The target was a GYD domain-containing protein from the archaeon Nitrosopumilus sp. Its binding site combined a largely hydrophobic helical surface with a neighbouring strand whose backbone was open to hydrogen bonding.

Target sequence: MVKFIVSIQPTVANGNSMIRDLKAVRNLEKEFKKFNAEAIYFYEFNGNKTFDIVMDIPKGSSMPEIVDPMFKKFKARITFQSVSTMDDLKKEIAKKEKKRESRSS

The starting binder was a nanobody (VHH): QVQLVESGGGLVQAGGSLRLSCAASGFPFGIEWMAWYRQAPGKEREWVAAINTESGTTRYADSVKGRFTISRDNAKNTVYLQMNSLKPEDTAVYYCNVIEKLSSNRWESYWGQGTQVTVSA

Co-folded model of the target and the binder:
């Protein structure tokens, strides 16, 4: 699994509609949960409502496989960023140190 | 400024053909994928076809295989959808989609405004 932050930024009008009342927000949360989001964050960027979703995606997935479920649901600007946890980062760095050591011999 | 300019939609009789175009500009980091989606009234948006800009690999939804062809002109950053043997169920707004690769671990999607395709019986 590869961890991603998926940022969903609709238009100003659509974003305002998506959070117009508590019922709309609850429905939106249900839609995000269908993607197995482990965390969902809301903020505004230059007047646009923005939702960041932290989710895991199977290793070896191609970009179309990652994005298609989102594109079916949202008319929005969508950015995808693969990320590492601190534990993952530590494992990556340890691996690189071993590789450097074996090549320098 | 990012721009996606779609053209080629219209009204056509069943069995007819249309060619859609989407010209992309303002992508300094490079486009990795170009695609077409469509949305019929009252339905979710559905994927139609996609092409990888480097390998040229194409993919099609089962509903359009053998009838639709996606192609691209890298020099013009333009993607085409040749639609043959059109059926009334192909009636939809067709959207151009571009995936820009911003870095080794970051991508961004972009959408055109859509072009209407109407297939009459």
């Amino acid at each position: 699994m590869v961890k991603f932050i998926v940022s969903i930024q609709p238009t100003v009008a659509n974003g305002n509609s998506m959070i117009r009342d508590l019922k709309a927000v609850r429905n939106l949360e249900k839609e995000f949960k269908k993607f197995n989001a482990e965390a969902i964050y809301f903020y505004e960027f230059n007047g646009n409502k923005t939702f960041d979703i932290v989710m895991d995606i199977p290793k070896g997935s191609s970009m179309p496989e990652i994005v298609d479920p989102m594109f079916k649901k949202f008319k929005a600007r969508i950015t995808f960023q693969s990320v590492s946890t601190m534990d993952d980062l530590k494992k990556e760095i340890a691996k690189k140190e071993k590789k450097r050591e074996s090549r320098s011999s | 400024q990012v721009q996606l300019v779609e053209s080629g939609g219209g009204l056509v009789q069943a069995g007819g053909s249309l060619r859609l175009s989407c010209a992309a500009s303002g992508f300094p980091f490079g486009i990795e994928w170009m695609a077409w989606y469509r949305q019929a009234p009252g339905k979710e948006r559905e994927w139609v076809a996609a092409i990888n800009t480097e390998s040229g690999t194409t993919r099609y939804a089962d509903s359009v295989k053998g009838r639709f062809t996606i192609s691209r002109d890298n020099a013009k950053n333009t993607v085409y959808l040749q639609m043959n043997s059109l059926k009334p169920e192909d009636t939809a707004v067709y959207y151009c989609n571009v995936i820009e690769k911003l870095s080794s671990n970051r991508w961004e999607s972009y959408w055109g405004q859509g072009t209407q395709v109407t297939v009459s019986a």

Residues are numbered sequentially along each chain, not by an antibody scheme. All structures and binding outcomes described here were predicted by computation, and none was measured.

At the start, the binder's CDR3 loop paired with the target strand, its N105, W107 and S109 forming backbone hydrogen bonds to target S82, F80 and I78. Binder W33, Y37, I99 and W111 covered the helical surface from target M63 to F71. Each mutant was made from, and compared with, the current lead, initially this starting design.

## Mutant 1: E54D and W107F

Binder E54, in CDR2, had no stable contact with the target, whereas W107 rested against target F4, M63 and F80. The mutant scored below the current lead. F107 kept the same partners and D54 still had none; elsewhere, binder A50 met target P64 and binder Y37 lost its hydrogen bond to target D68. The smaller ring may have filled the hydrophobic patch less fully, although neither replacement was tested alone.

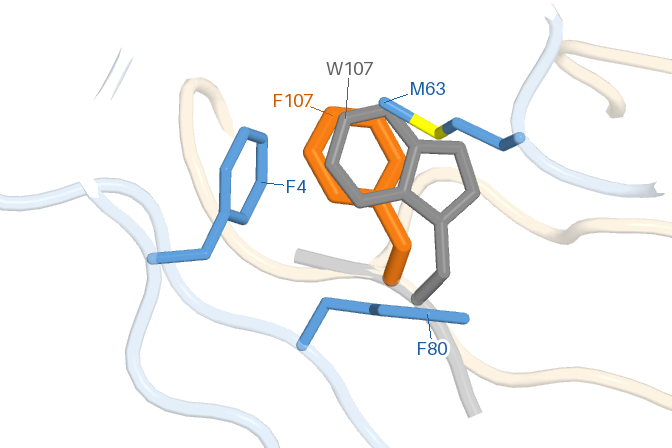
W107F beside target F4, M63 and F80, with the old side chain gray, the new one orange and target residues blue. The close-ups each come from a single predicted structure, whose polar contacts are dashed; the text follows the consensus of the predictions, so the two can differ.

## Mutant 2: R106L and W107F

Here W107F was paired with a replacement of its CDR3 neighbour R106, which lay against target Q81. This combination scored far below the current lead, and no reliable bound arrangement emerged. Since the previous mutant had still docked with F107, losing the long, polar arginine probably added to the damage.

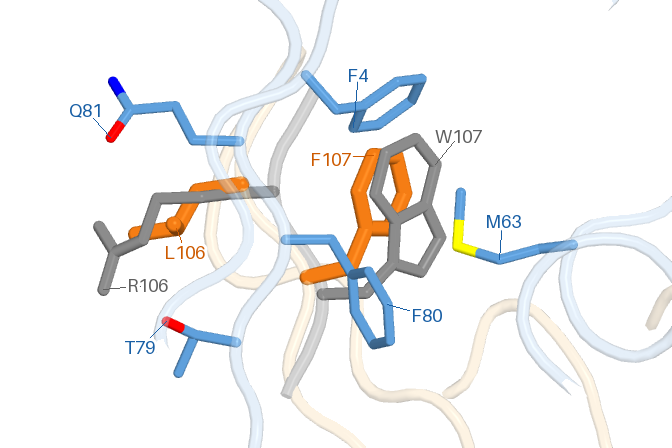
W107F and R106L with target F4, M63, T79, F80 and Q81.

## Mutant 3: N105F and R106I

Binder N105 was hydrogen-bonded to the backbone of target S82, next to the contact between binder R106 and target Q81. With both replaced, the design scored far below the current lead and could not be placed with confidence. Two hydrophobic side chains were plausibly a poor match for this polar end of the strand.

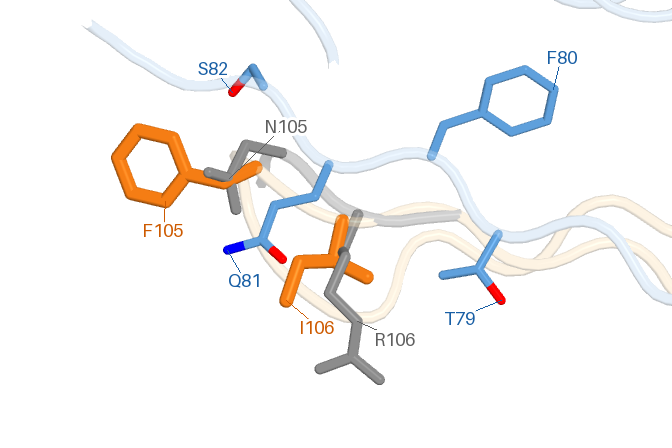
N105F and R106I along target T79, F80, Q81 and S82.

## Mutant 4: R106Y and W107R

These replacements changed the binder residues facing target Q81 and the F4, M63 and F80 patch, respectively. The result scored far below the current lead, with no dependable model of the complex. Placing a charge among nonpolar groups is usually costly, which made R107 a likely cause, though Y106 may have contributed.

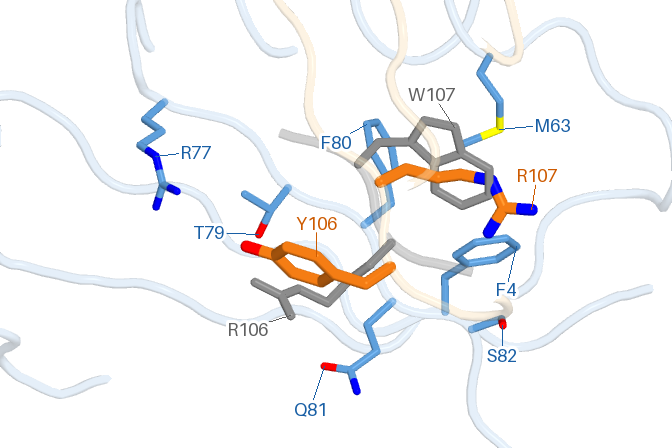
W107R and R106Y near target F4, M63, F80 and Q81.

## Mutant 5: I99P

Binder I99, early in CDR3, made hydrophobic contact with target M63 and V67. The proline mutant scored far below the current lead, and its position on the target was uncertain. Proline lacks an amide hydrogen and restricts the backbone, so it may have distorted the base of the loop as well as removing useful packing.

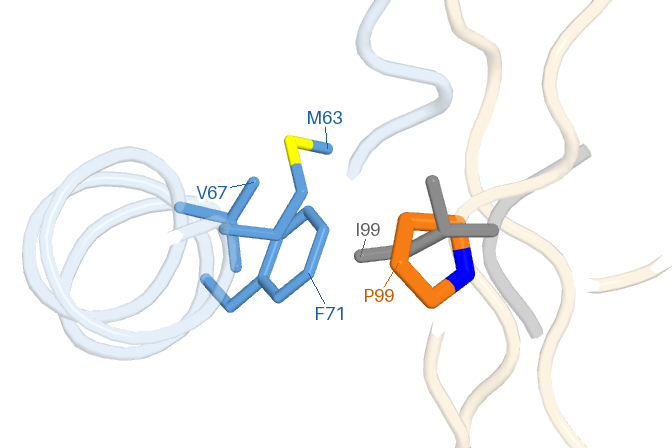
I99P opposite target M63, V67 and F71.

## Mutant 6: R59S and S109E

In CDR2, binder R59 donated a hydrogen bond to target S62; in CDR3, S109 touched target F71 and bonded to the backbone of I78. Replacing both gave a design that scored far below the current lead. No trustworthy complex was obtained. A carboxylate in the hydrophobic surroundings of position 109 was a plausible liability, but its effect could not be separated from that of R59S.

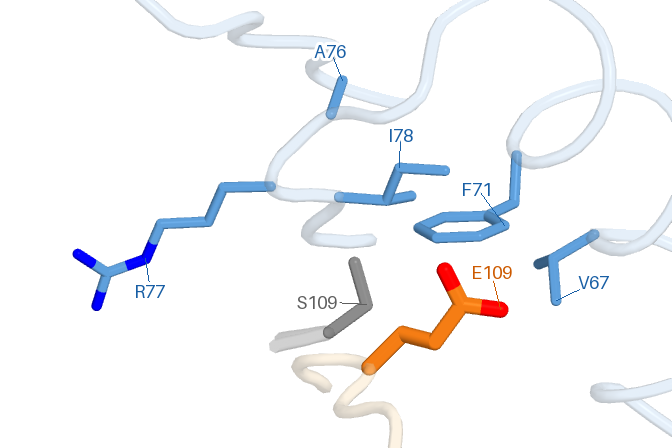
S109E among target V67, F71, A76, R77 and I78.

## Mutant 7: A50Y

Binder A50, in CDR2, made no consistent contact with the target. Its tyrosine mutant scored above the starting design and became the current lead. Y50 lay against target P64, while binder R59 lost its bond to target S62 and binder R45 was no longer close to the similarly charged target K75. Aromatic rings stack well on proline, and this added packing probably outweighed the lost bond.

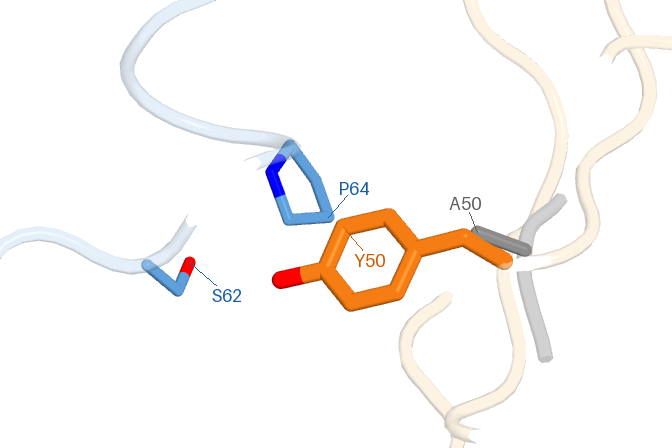
A50Y beside target S62 and P64.

## Mutant 8: Y50A and S109N

This mutant removed the binder's tyrosine from target P64 and enlarged S109, the neighbour of target F71 and I78. It scored below the current lead, so Y50 stayed. A50 still touched P64, and N109 kept the serine's contacts. Binder R59 regained its bond to target S62, but binder R106 left target Q81. Undoing A50Y could account for the decline, leaving the effect of asparagine unclear.

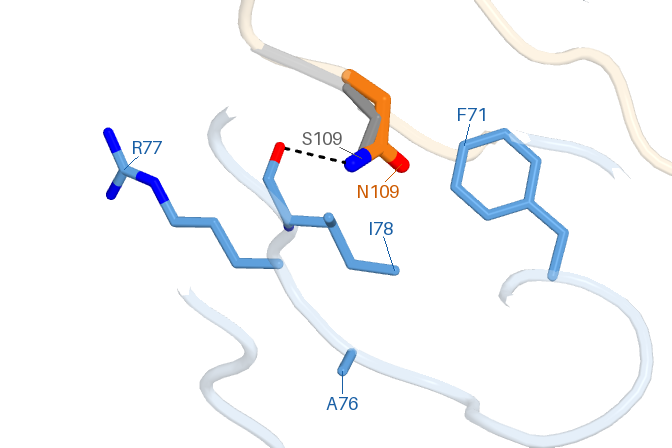
S109N with target F71, A76, R77 and I78.

## Mutant 9: N97D

At the base of CDR3, binder N97 sat against target F71. The aspartate mutant scored about level with the current lead and was not kept. D97 only grazed target V67 and F71, and binder S109 lost a hydrogen bond to the backbone of target I78. Those interactions apparently contributed little here.

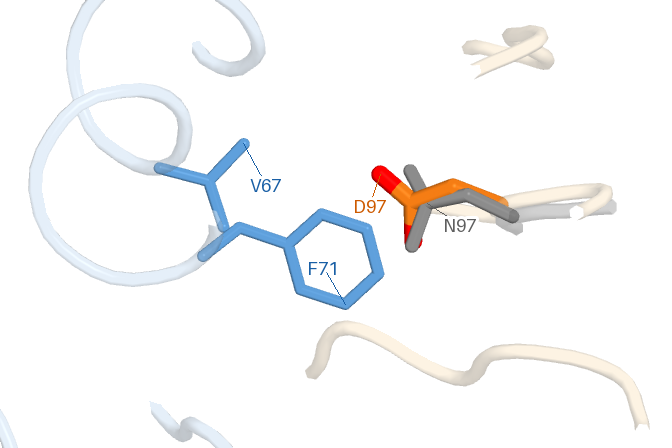
N97D near target V67 and F71.

## Mutant 10: W107Y

Binder W107, which spanned target F4, M63 and F80, was now replaced on its own. Tyrosine scored below the tryptophan of the current lead. Y107 retained M63, F80 and the backbone pairing but no longer reached F4, while binder N105 gained a hydrogen bond to target Q81. The patch seemed to prefer the broad indole to a single ring, consistent with the phenylalanine mutants.

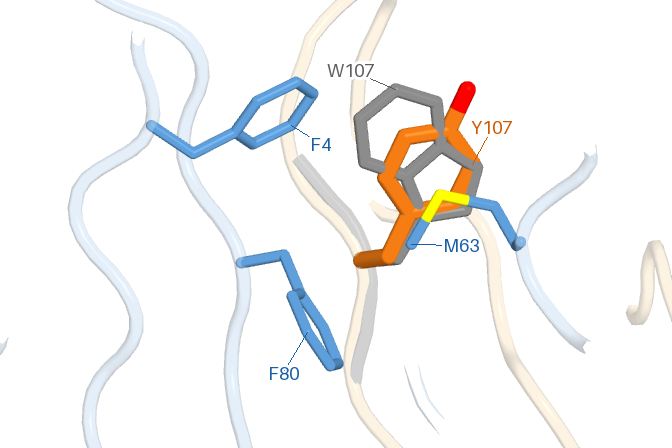
W107Y against target F4, M63 and F80.

## Mutant 11: W33M

In the current lead, W33 of CDR1 contacted target S62 and P64. Methionine scored roughly the same, and the tryptophan was retained. M33 touched target M63 and P64, and binder I99 shifted its contact from target V67 to F71. A flexible hydrophobic side chain appeared able to stand in for the ring at this position.

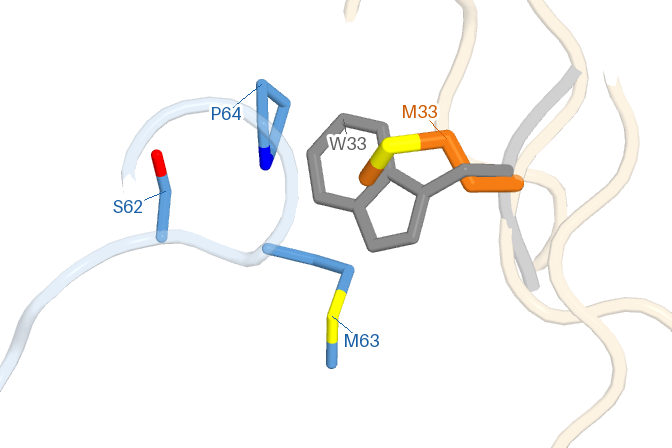
W33M beside target S62, M63 and P64.

## Mutant 12: N105R and E108V

Binder N105 paired with the backbone of target S82, and E108, also in CDR3, formed a salt bridge with target R77. The double mutant scored above the current lead, and both replacements were carried forward. R105 preserved the S82 pairing and added hydrogen bonds to target Q81 and S84; binder R106 also bonded to Q81. V108 gave up the salt bridge and settled against target T79. The wider polar network and valine's preference for strand conformations could each have helped.

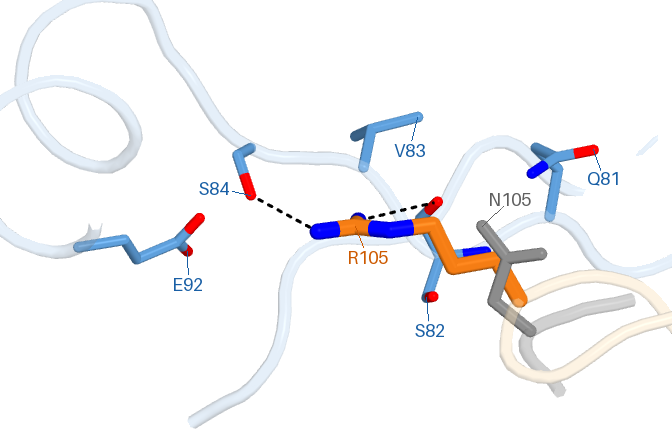
N105R with target Q81, S82, V83, S84 and E92.

## Mutant 13: W107I and Y110Q

Within CDR3, W107 covered target F4, M63 and F80, whereas Y110 merely brushed target R77. This pair of replacements scored far below the current lead. I107 kept the backbone pairing but lost F4, and Q110 remained marginal. Binder N97 left target F71 and binder R106 lost its bond to target Q81, although binder R105 gained one to target S82. Poor coverage of the patch again seemed likely, though Y110Q could have shared the blame.

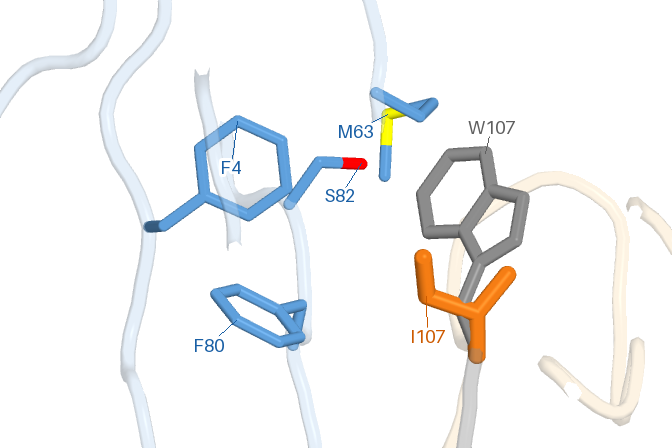
W107I near target F4, M63, F80 and S82.

## Mutant 14: R59M and S109L

Binder R59 by now had no regular partner, and S109 still touched target F71 while bonding to the backbone of I78. The mutant scored above the current lead and took its place. L109 kept the backbone pairing and reached target V67, F71, I78 and F80, while M59 met target P64. Binder R45 gained a bond to the backbone of target F74, and binder W33 left target S62. Leucine probably filled a hydrophobic space between helix and strand, but methionine may also have contributed.

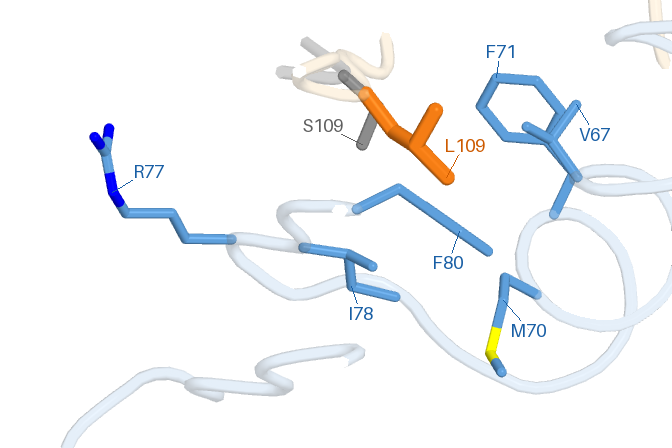
S109L among target V67, M70, F71, I78 and F80.

## Mutant 15: S104T and L109V

Binder S104, in CDR3, scarcely reached target S82, while L109 nestled among target V67, F71, I78 and F80. Together the replacements scored below the current lead. T104 stayed peripheral, and V109 lost its packing with V67 and I78, although the backbone pairing survived. Binder R45 and N97 also lost their contacts with target F74 and F71, respectively. The simplest reading was that valine was too short for the space, though an effect of threonine was not excluded.

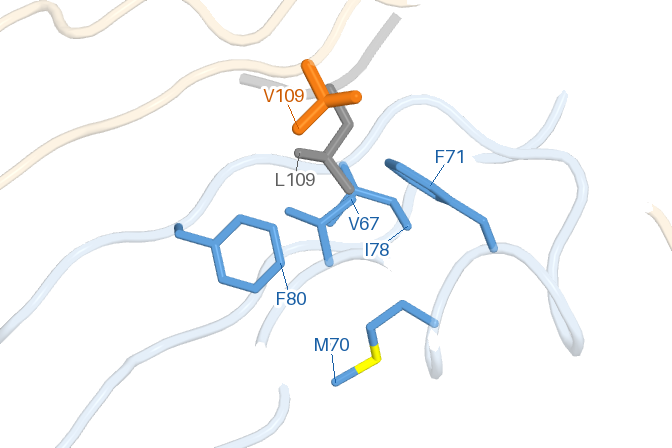
L109V with target V67, M70, F71, I78 and F80.

## Mutant 16: E32D and R106M

Binder E32, in CDR1, made only glancing contact with target M63; R106 lay along target T79 and Q81 and hydrogen-bonded to the latter. The mutant scored far below the current lead and yielded no reliable binding geometry. Methionine could not supply arginine's hydrogen bond, a possible explanation in keeping with the earlier R106 mutants. Shortening E32 might also have mattered.

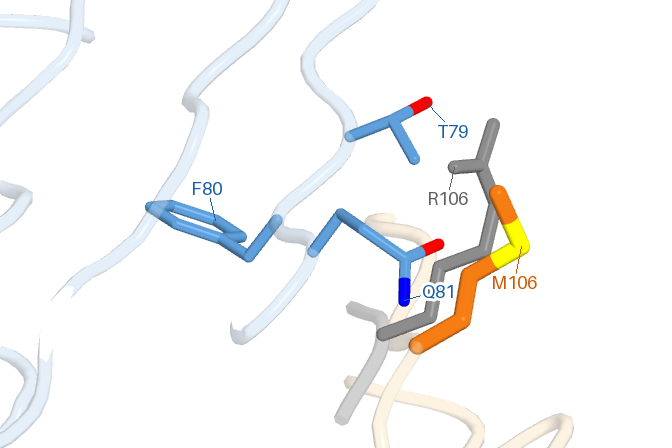
R106M beside target T79, F80 and Q81.

## Mutant 17: E32G and R105H

Binder E32, at the fringe of target M63, was replaced along with R105, which bonded to target Q81, S82 and S84. The design scored far below the current lead. G32 had no lasting contact, and H105 bonded to Q81 and S82 but not S84. Binder W107 gained contact with target I66, while framework E44 and R45 lost a salt bridge to target K73 and a bond to target F74, respectively. Either histidine's shorter reach or a loosened CDR1 could have been responsible.

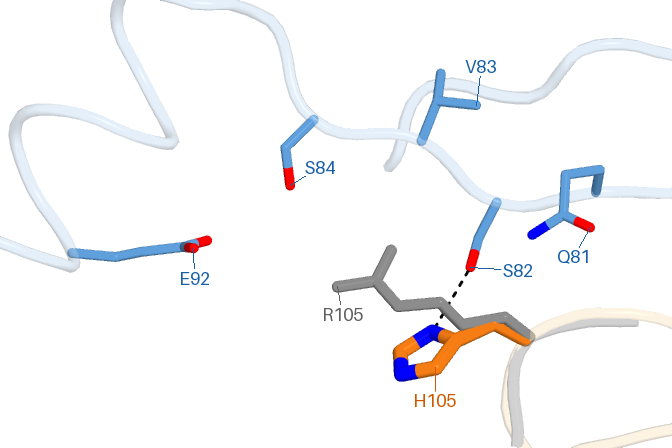
R105H near target Q81, S82, V83, S84 and E92.

## Mutant 18: E32L

Binder E32, with its faint contact to target M63, was the only residue changed. The leucine mutant scored far below the current lead. L32 likewise only skimmed M63, yet binder R45, M59 and L109 lost contacts with target F74, P64 and F80, respectively, while binder R105 gained a bond to target S82. The contacts at position 32 did not explain so large a drop. Glutamate may have supported loop conformation or charge balance.

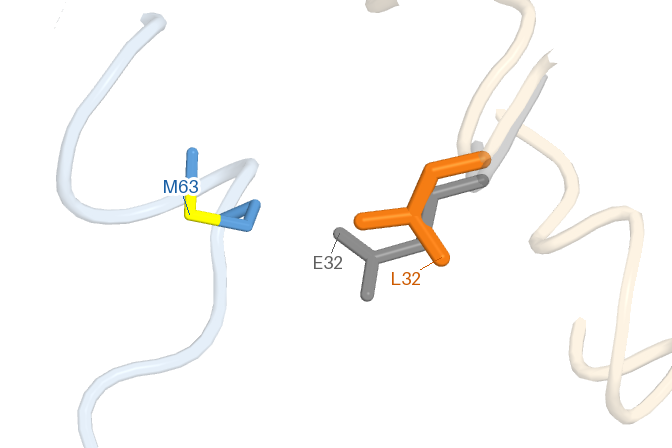
E32L beside target M63.

## The resulting design

The best design overall was mutant 14, which carried A50Y, R59M, N105R, E108V and S109L. It scored far above the starting nanobody, and its interface was predicted with confidence.

Final sequence: QVQLVESGGGLVQAGGSLRLSCAASGFPFGIEWMAWYRQAPGKEREWVAYINTESGTTMYADSVKGRFTISRDNAKNTVYLQMNSLKPEDTAVYYCNVIEKLSSRRWVLYWGQGTQVTVSA

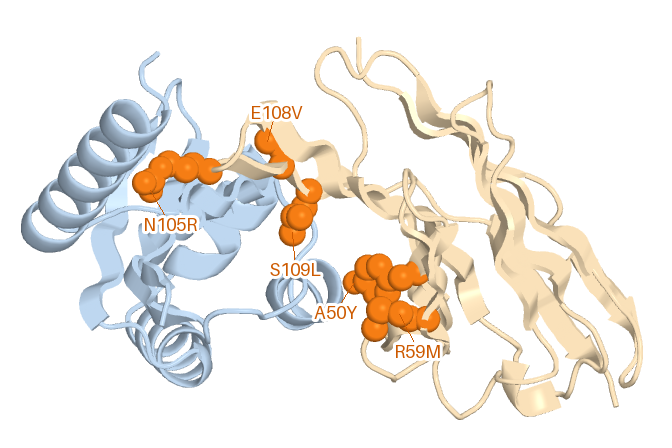
The final complex, with the target pale blue, the binder pale orange and side chains that differ from the start as orange spheres.

The predictions favored a binder whose CDR3 paired with the target strand through the backbones of positions 105, 107 and 109. Tryptophan was preferred at 107, covering target F4, M63 and F80, and leucine at 109, between helix and strand. Arginines at 105 and 106 suited the polar stretch around target Q81 to S84, with valine at 108 against target T79, although the evidence for these three positions and for 109 came from paired replacements.

On the helical surface, the models favored tyrosine at binder position 50 against target P64, accompanied by methionine at 59 and either tryptophan or methionine at 33. Binder Y37, I99 and W111 completed the hydrophobic cover around target F71. The predictions argued against smaller or charged residues at 107, short or charged ones at 109, hydrophobic replacements at 106 and proline at 99. They also favored keeping binder E32, despite how little of the target it touched.